Side-chain changes in a minibinder against a plasmid stabilization protein

A tryptophan on a strand of the target, flanked by an isoleucine and an arginine, was the most distinctive residue of this site. The target was a plasmid stabilization protein from Alphaproteobacteria, and its partner was an 80-residue minibinder. All structures and shifts in binding described here were predicted by computation, and none was measured.

Target sequence: MKIVFLEATTRDILWFRYYYRSVFPEGSAKAAAHLKGIQRTLAANPYAGHKSEACENVRELSITRTPFTLIYRVAPTRIEVLRLWDTRQGNGF

Starting binder: MNIIIERKDELSVDQVIVNMKLALRLARKKNPNLSEAELYRIMADFAKELKRVSPVSDETIREALRKEKKTVEKILKAQQ

Co-folded model of the target and the binder:
Amino acid sequence: MKIVFLEATTRDILWFRYYYRSVFPEGSAKAAAHLKGIQRTLAANPYAGHKSEACENVRELSITRTPFTLIYRVAPTRIEVLRLWDTRQGNGF
Amino acid sequence: MNIIIERKDELSVDQVIVNMKLALRLARKKNPNLSEAELYRIMADFAKELKRVSPVSDETIREALRKEKKTVEKILKAQQ
């Protein structure tokens, strides 16, 4: 199943890249691999994340060994990522 | 890193609800003693945003907020 990041994640992705470039560069290689791996996991198993009680169609899946969580929904033909959320600092809104 | 971004001009209802949930989580983290009334005030601010970005009915908005209130209540109870 195809994965797309919706426009609202643009600032989240910039924060993710900035974080691993400037704040915690020691983790950057593993974080990139984990982000790539979690996309493969979701493509094969769209319901791997736990349900969000706030929205029926929204799920959350933590990226292993990072403070980031993918918040996404499963659409009929694709997975739509709503936020890439830094659980420690909050990326803003 | 292969990230495919789809560009849109407007937030969806689901996006606003997710942002509300994240704002509630952040508020609780910054102040663990945050009252239910203060959490409800945050939800009311996002209810205004839901009306601005979506032509959904008032009942749809109230139902979404009702579900989030239940989530907040469960989080508060689990901290005991």

The binder paired its strand with a target strand and laid its first helix across the neighbouring surface. Each step was made on the template, meaning the best design so far, and compared with it.

Changing lysine 29 to leucine left predicted binding unchanged. From the first helix, the lysine had hydrogen-bonded to the backbone of target Thr87 and Arg88, whereas leucine only grazed Thr87. Those bonds seemed dispensable, and the template stayed as it was.

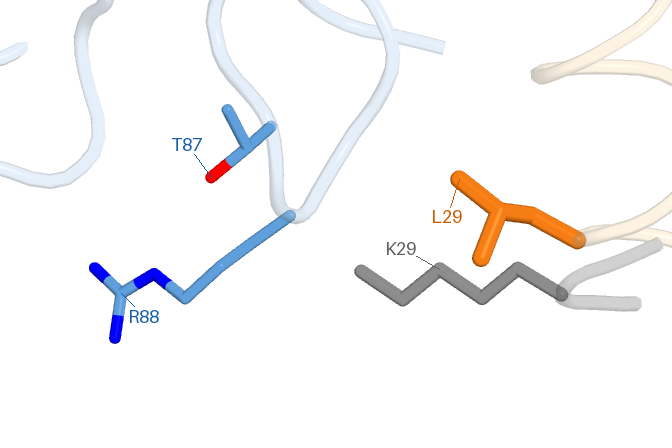
Lysine 29 (gray) to leucine (orange), with target Thr87 and Arg88 in blue. Throughout, dashed lines are the polar contacts of just the one model drawn; only those that persist from model to model count as bonds in the text.

With leucine 26 to lysine, the design ranked higher and became the template. This first-helix position traded a faint contact with target Phe93 for faint ones with Trp85 and Gln89, and nearby binder residues also left Phe93. A polar side chain may have suited this rim better.

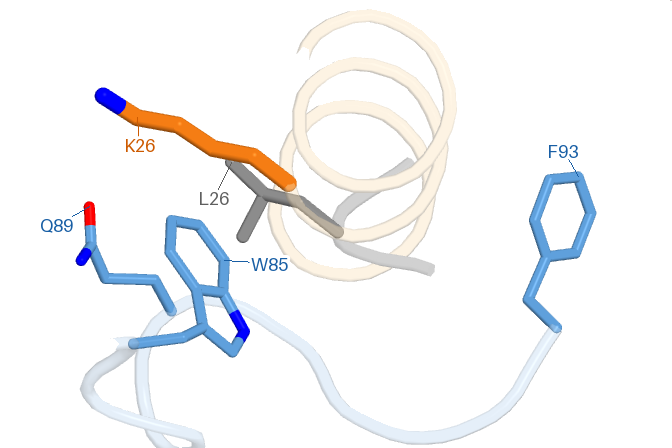
Leucine 26 to lysine, with target Trp85, Gln89 and Phe93.

Predicted affinity fell on changing glutamine 15 to tryptophan, which was dropped. The ring kept this first-helix position's contacts with target Ala8 and Leu82 and added Phe93, but binder Lys8 lost its backbone hydrogen bond to target Glu7. The bulk may have disturbed the neighbouring loop.

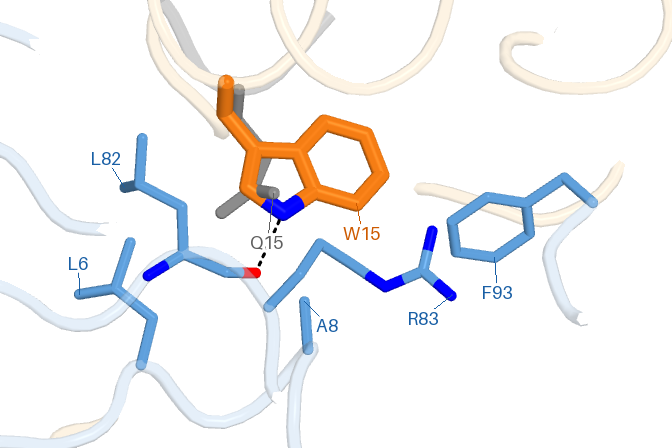
Glutamine 15 to tryptophan, with target Ala8, Leu82 and Phe93.

The next step combined lysine 8 to glutamate with lysine 21 to aspartate, and predicted affinity rose sharply. Loop residue 8 left an unfavourable charge pairing with target Arg78 and settled against Leu6, though near the acidic Glu80. On the first helix, residue 21 still touched target Ala54 but lost its hydrogen bond to Ser52 and salt bridge to Glu60. Relief of repulsion was a plausible cause, but neither change was tested alone. Both were kept.

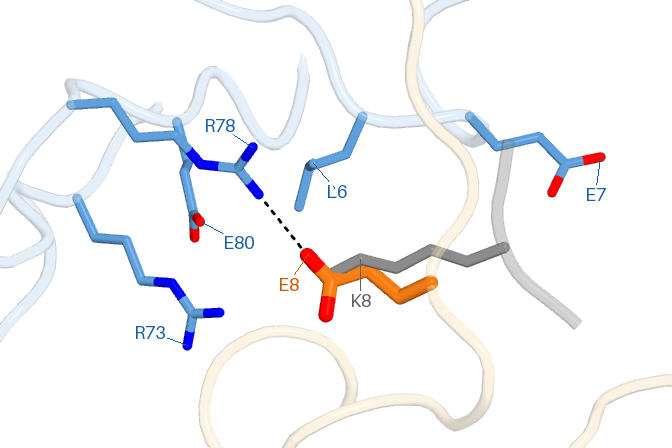
Lysine 8 to glutamate, with target Leu6, Arg78 and Glu80.

Methionine 1 to tyrosine, together with glutamate 6 to asparagine, weakened the modelled interaction, and neither was retained. The binder's first residue moved from target Lys36 and Gln39 to Phe16, Ala32 and Leu35. On the strand, asparagine preserved the backbone pairing but replaced a salt bridge to target Arg78 with a hydrogen bond. Either change could have been responsible.

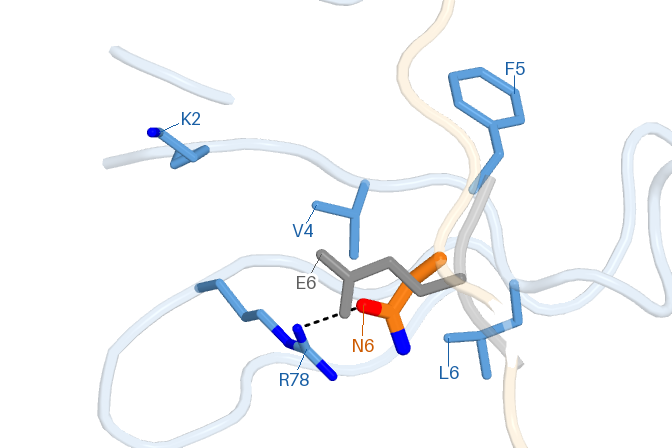
Glutamate 6 to asparagine, with target Val4, Phe5 and Arg78.

Changing leucine 22 to methionine made the modelled interface deteriorate greatly, so leucine stayed. Both side chains reached from the first helix to target Ile71, Arg83 and Trp85, so the contacts alone explained little. Branched leucine probably fitted this patch more snugly than the more flexible methionine.

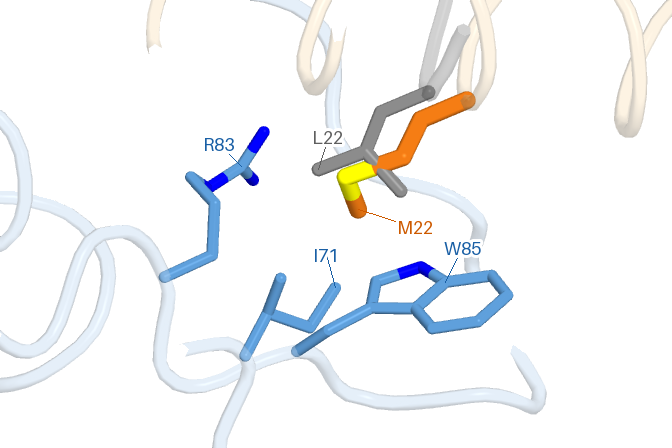
Leucine 22 to methionine, with target Ile71, Arg83 and Trp85.

Phenylalanine 46 to lysine improved predicted binding and was carried forward. The phenylalanine, on the second helix, had made no lasting target contact, and lysine merely brushed target Phe93. The gain may have been indirect, since binder Glu6 acquired packing against target Leu6 and Arg78.

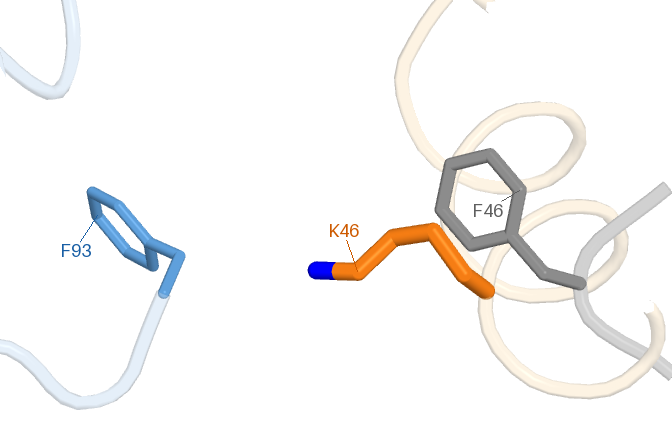
Phenylalanine 46 to lysine, with target Phe93.

A step joining glutamate 6 to proline, lysine 46 to glutamine and glutamate 49 to proline ranked far lower and was discarded. The complex could not be modelled reliably. Binder Glu6 had paired with the backbone of target Phe5 and Glu7, and binder Glu49 had formed a salt bridge with target Arg11. Proline lacks an amide hydrogen, so it could have disrupted both the strand pairing and the second helix.

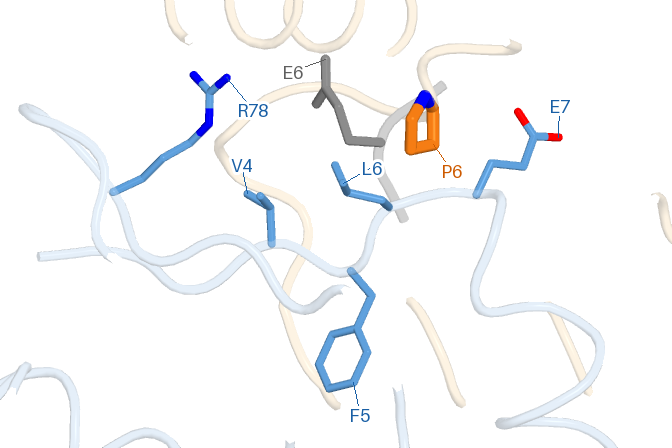
Glutamate 6 to proline, with target Phe5, Glu7 and Arg78.

After asparagine 2 to glutamine, the ranking held steady, as did the template. This loop residue had skimmed target Lys36 and Gln39, and now skimmed only Gln39, so little seemed at stake.

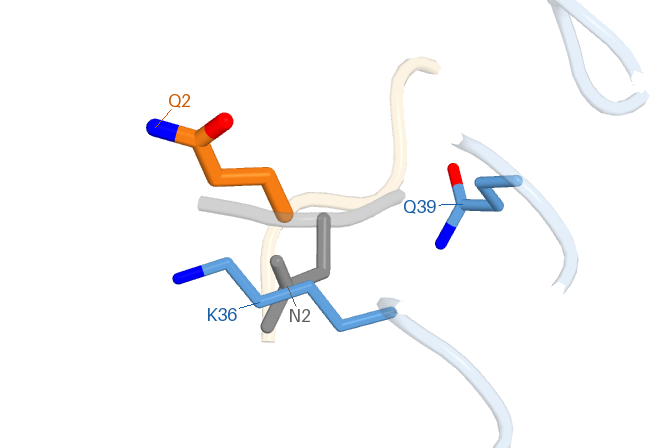
Asparagine 2 to glutamine, with target Lys36 and Gln39.

Together, glutamate 6 to glutamine, leucine 22 to phenylalanine and arginine 25 to serine greatly reduced predicted binding and were set aside. Glutamine kept the strand paired, with a hydrogen bond replacing the salt bridge to target Arg78. Phenylalanine met the same partners as leucine but may have crowded them, while serine gave up the first helix's salt bridge to target Glu60. The costs could not be separated.

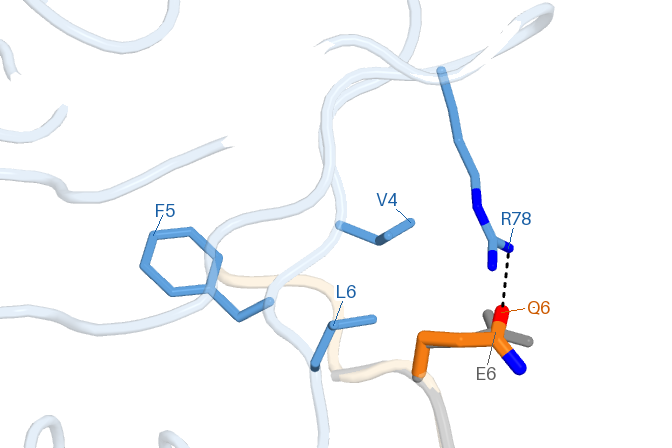
Glutamate 6 to glutamine, with target Val4, Phe5, Leu6 and Arg78.

Glutamate 6 to glutamine, this time with arginine 7 to lysine and glutamate 68 to methionine, strengthened the modelled interaction, and all three entered the template. Glutamine again hydrogen-bonded to target Arg78, and the loop lysine lay more fully against target Glu7 than arginine had. Residue 68, on the third helix, still only grazed target Ala54. No single change could claim the gain, but glutamine now looked an unlikely cause of the previous loss.

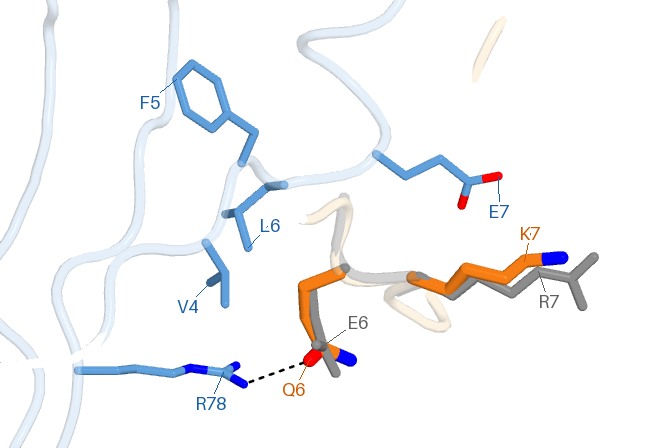
Glutamate 6 to glutamine and arginine 7 to lysine, with target Glu7 and Arg78.

Predicted affinity stayed level with glutamate 8 to methionine, which was not adopted. Methionine still rested on target Leu6, shedding both a salt bridge with Arg78 and a repulsion from Glu80. Those effects may have cancelled, and an acid seemed unnecessary here.

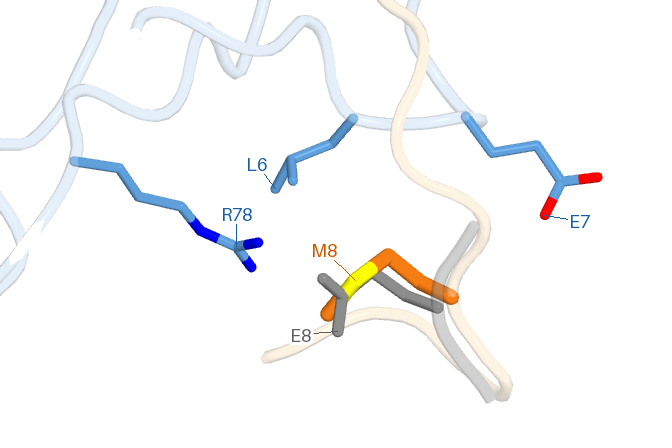
Glutamate 8 to methionine, with target Leu6, Glu7 and Arg78.

Serine 12 to proline ranked about the same, so serine remained. In the loop before the first helix, a hydrogen bond to target Arg73 gave way to packing against Leu6 and Arg73, apparently an even trade.

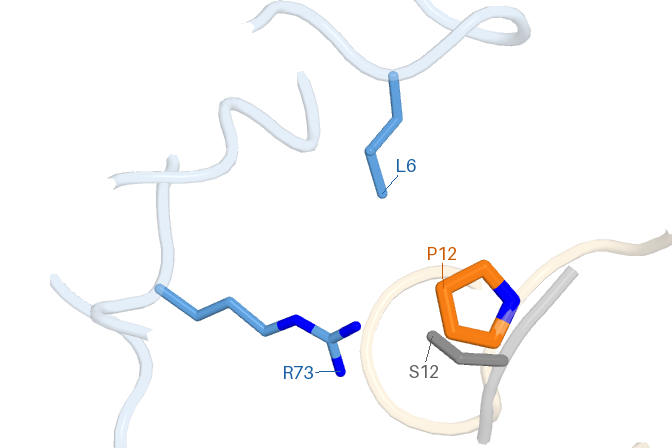
Serine 12 to proline, with target Leu6 and Arg73.

Pairing glutamine 6 to glutamate with glutamate 59 to lysine left predicted binding, and the template, unchanged. The salt bridge to target Arg78 returned, while third-helix residue 59 had no stable target contact in either form. Charge at position 6 appeared to matter little.

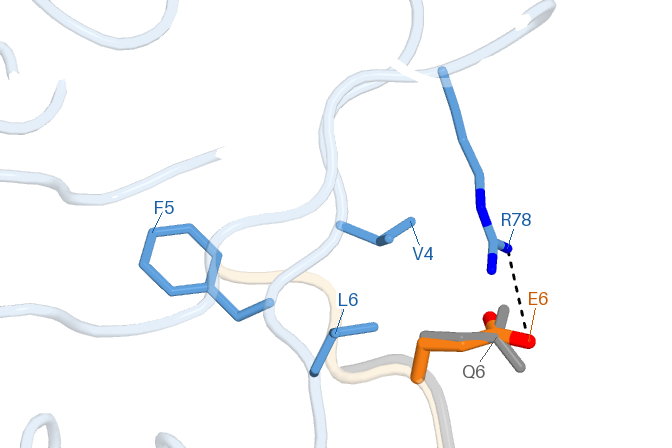
Glutamine 6 to glutamate, with target Val4, Leu6 and Arg78.

Methionine 1 to glutamine made no appreciable difference to the ranking and was not kept. By now the methionine had no settled partner, and glutamine only just reached target Ala32, suggesting a loose chain end.

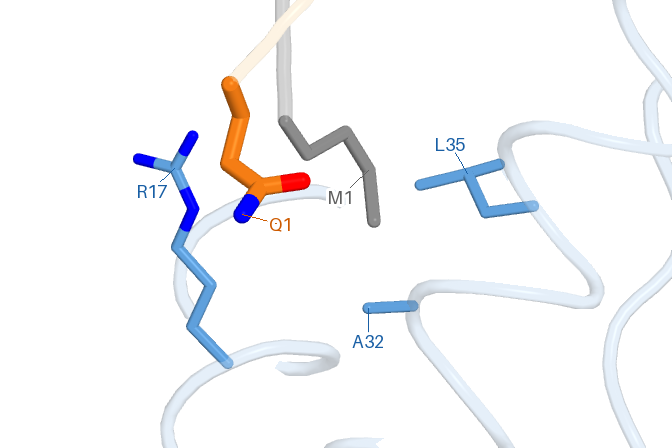
Methionine 1 to glutamine, with target Arg17, Ala32 and Leu35.

With aspartate 14 to glutamate, leucine 22 to arginine and lysine 29 to arginine, predicted affinity fell steeply, and the template stood. No dependable arrangement emerged for these first-helix changes. Placing a charge in leucine's seat beside target Arg83 was the likeliest cause, although lengthening binder Asp14 could also have upset its salt bridge with target Arg73.

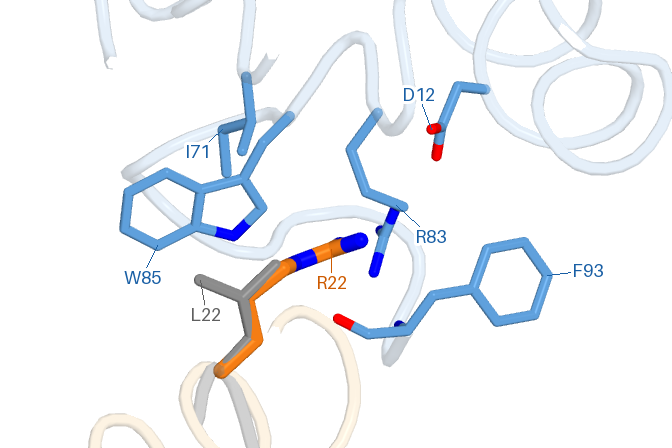
Leucine 22 to arginine, laid onto the template's pose, with target Ile71, Arg83 and Trp85.

Changing glutamine 6 to tryptophan left the modelled interaction about as strong, and glutamine was retained. The hydrogen bond to target Arg78 disappeared, but the backbone pairing survived, as did packing against target Val4, Leu6 and Arg78. This position probably worked mainly through its backbone.

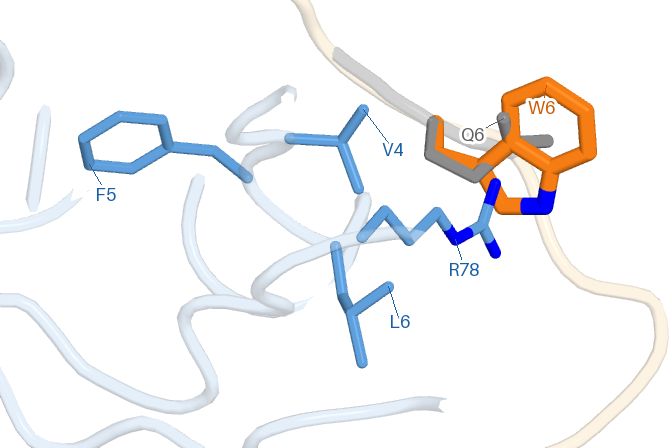
Glutamine 6 to tryptophan, with target Val4, Leu6 and Arg78.

Lysine 26 to histidine ranked level with the template and did not replace it. Both residues lay against target Gln89, and histidine added a hydrogen bond to it without evident benefit. Either polar side chain seemed acceptable.

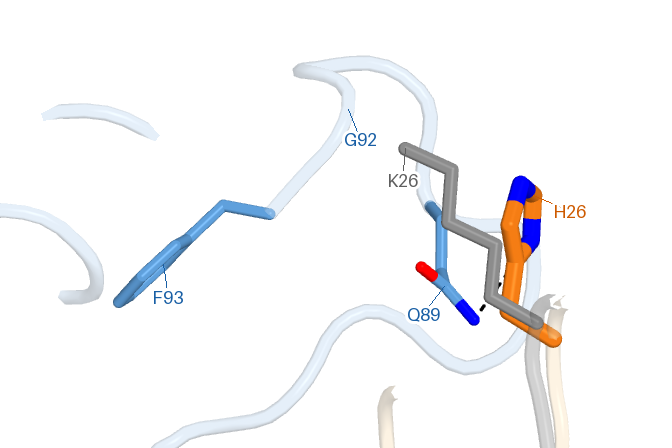
Lysine 26 to histidine, with target Gln89, Gly92 and Phe93.

On changing glutamate 49 to tyrosine, predicted binding was essentially unchanged, and glutamate stayed. The second helix's salt bridge to target Arg11 became a hydrogen bond, and new ring contact with target Phe93 perhaps made up the difference.

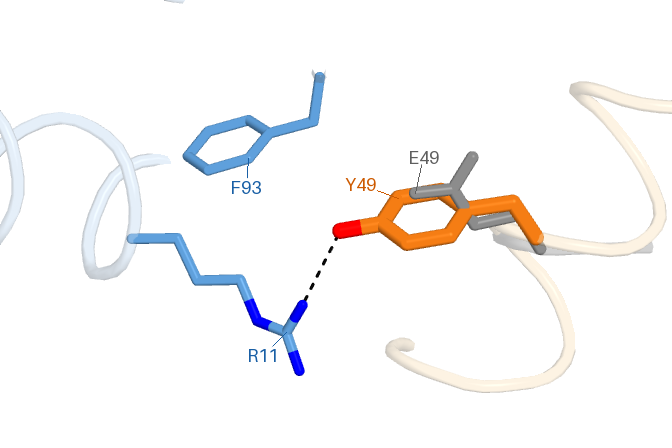
Glutamate 49 to tyrosine, with target Arg11 and Phe93.

The best design overall ranked far higher than the start and had a confidently predicted interface. Its new residues were Gln6, Lys7, Glu8, Asp21, Lys26, Lys46 and Met68.

Final binder: MNIIIQKEDELSVDQVIVNMDLALRKARKKNPNLSEAELYRIMADKAKELKRVSPVSDETIREALRKMKKTVEKILKAQQ

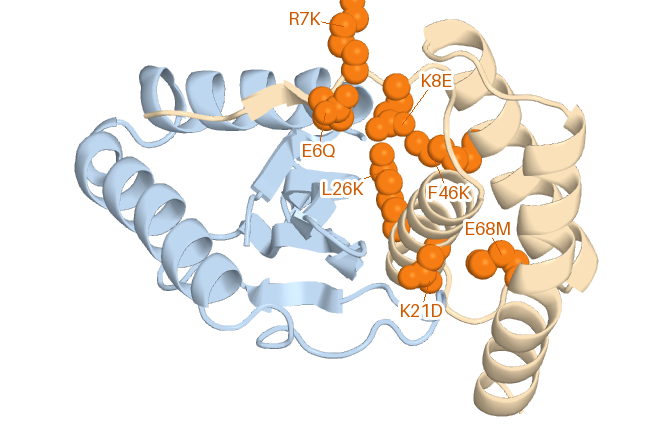
The final complex, with the target pale blue, the binder pale orange and side chains differing from the start as orange spheres.

The predictions favored a binder whose strand paired with target Phe5 and Glu7 through positions 4 and 6, and whose first helix set Leu22 against target Ile71, Arg83 and Trp85. Leucine was the clearest preference, since even methionine ranked far lower. Around it, the best design kept hydrophobic Ile17 and Val18, an acid at 14 facing target Arg73 and a base at 25 facing target Glu60, though none of these was tested alone.

At the edges, the predictions favored lysine or histidine at binder position 26, and lysine over phenylalanine at 46. They accepted glutamate, glutamine or tryptophan at 6, and glutamate or methionine at 8 alongside aspartate at 21. They disfavored tryptophan at 15, the starting pair of lysines at 8 and 21, and combinations that put proline into the strand and second helix or an aromatic or charged side chain at 22.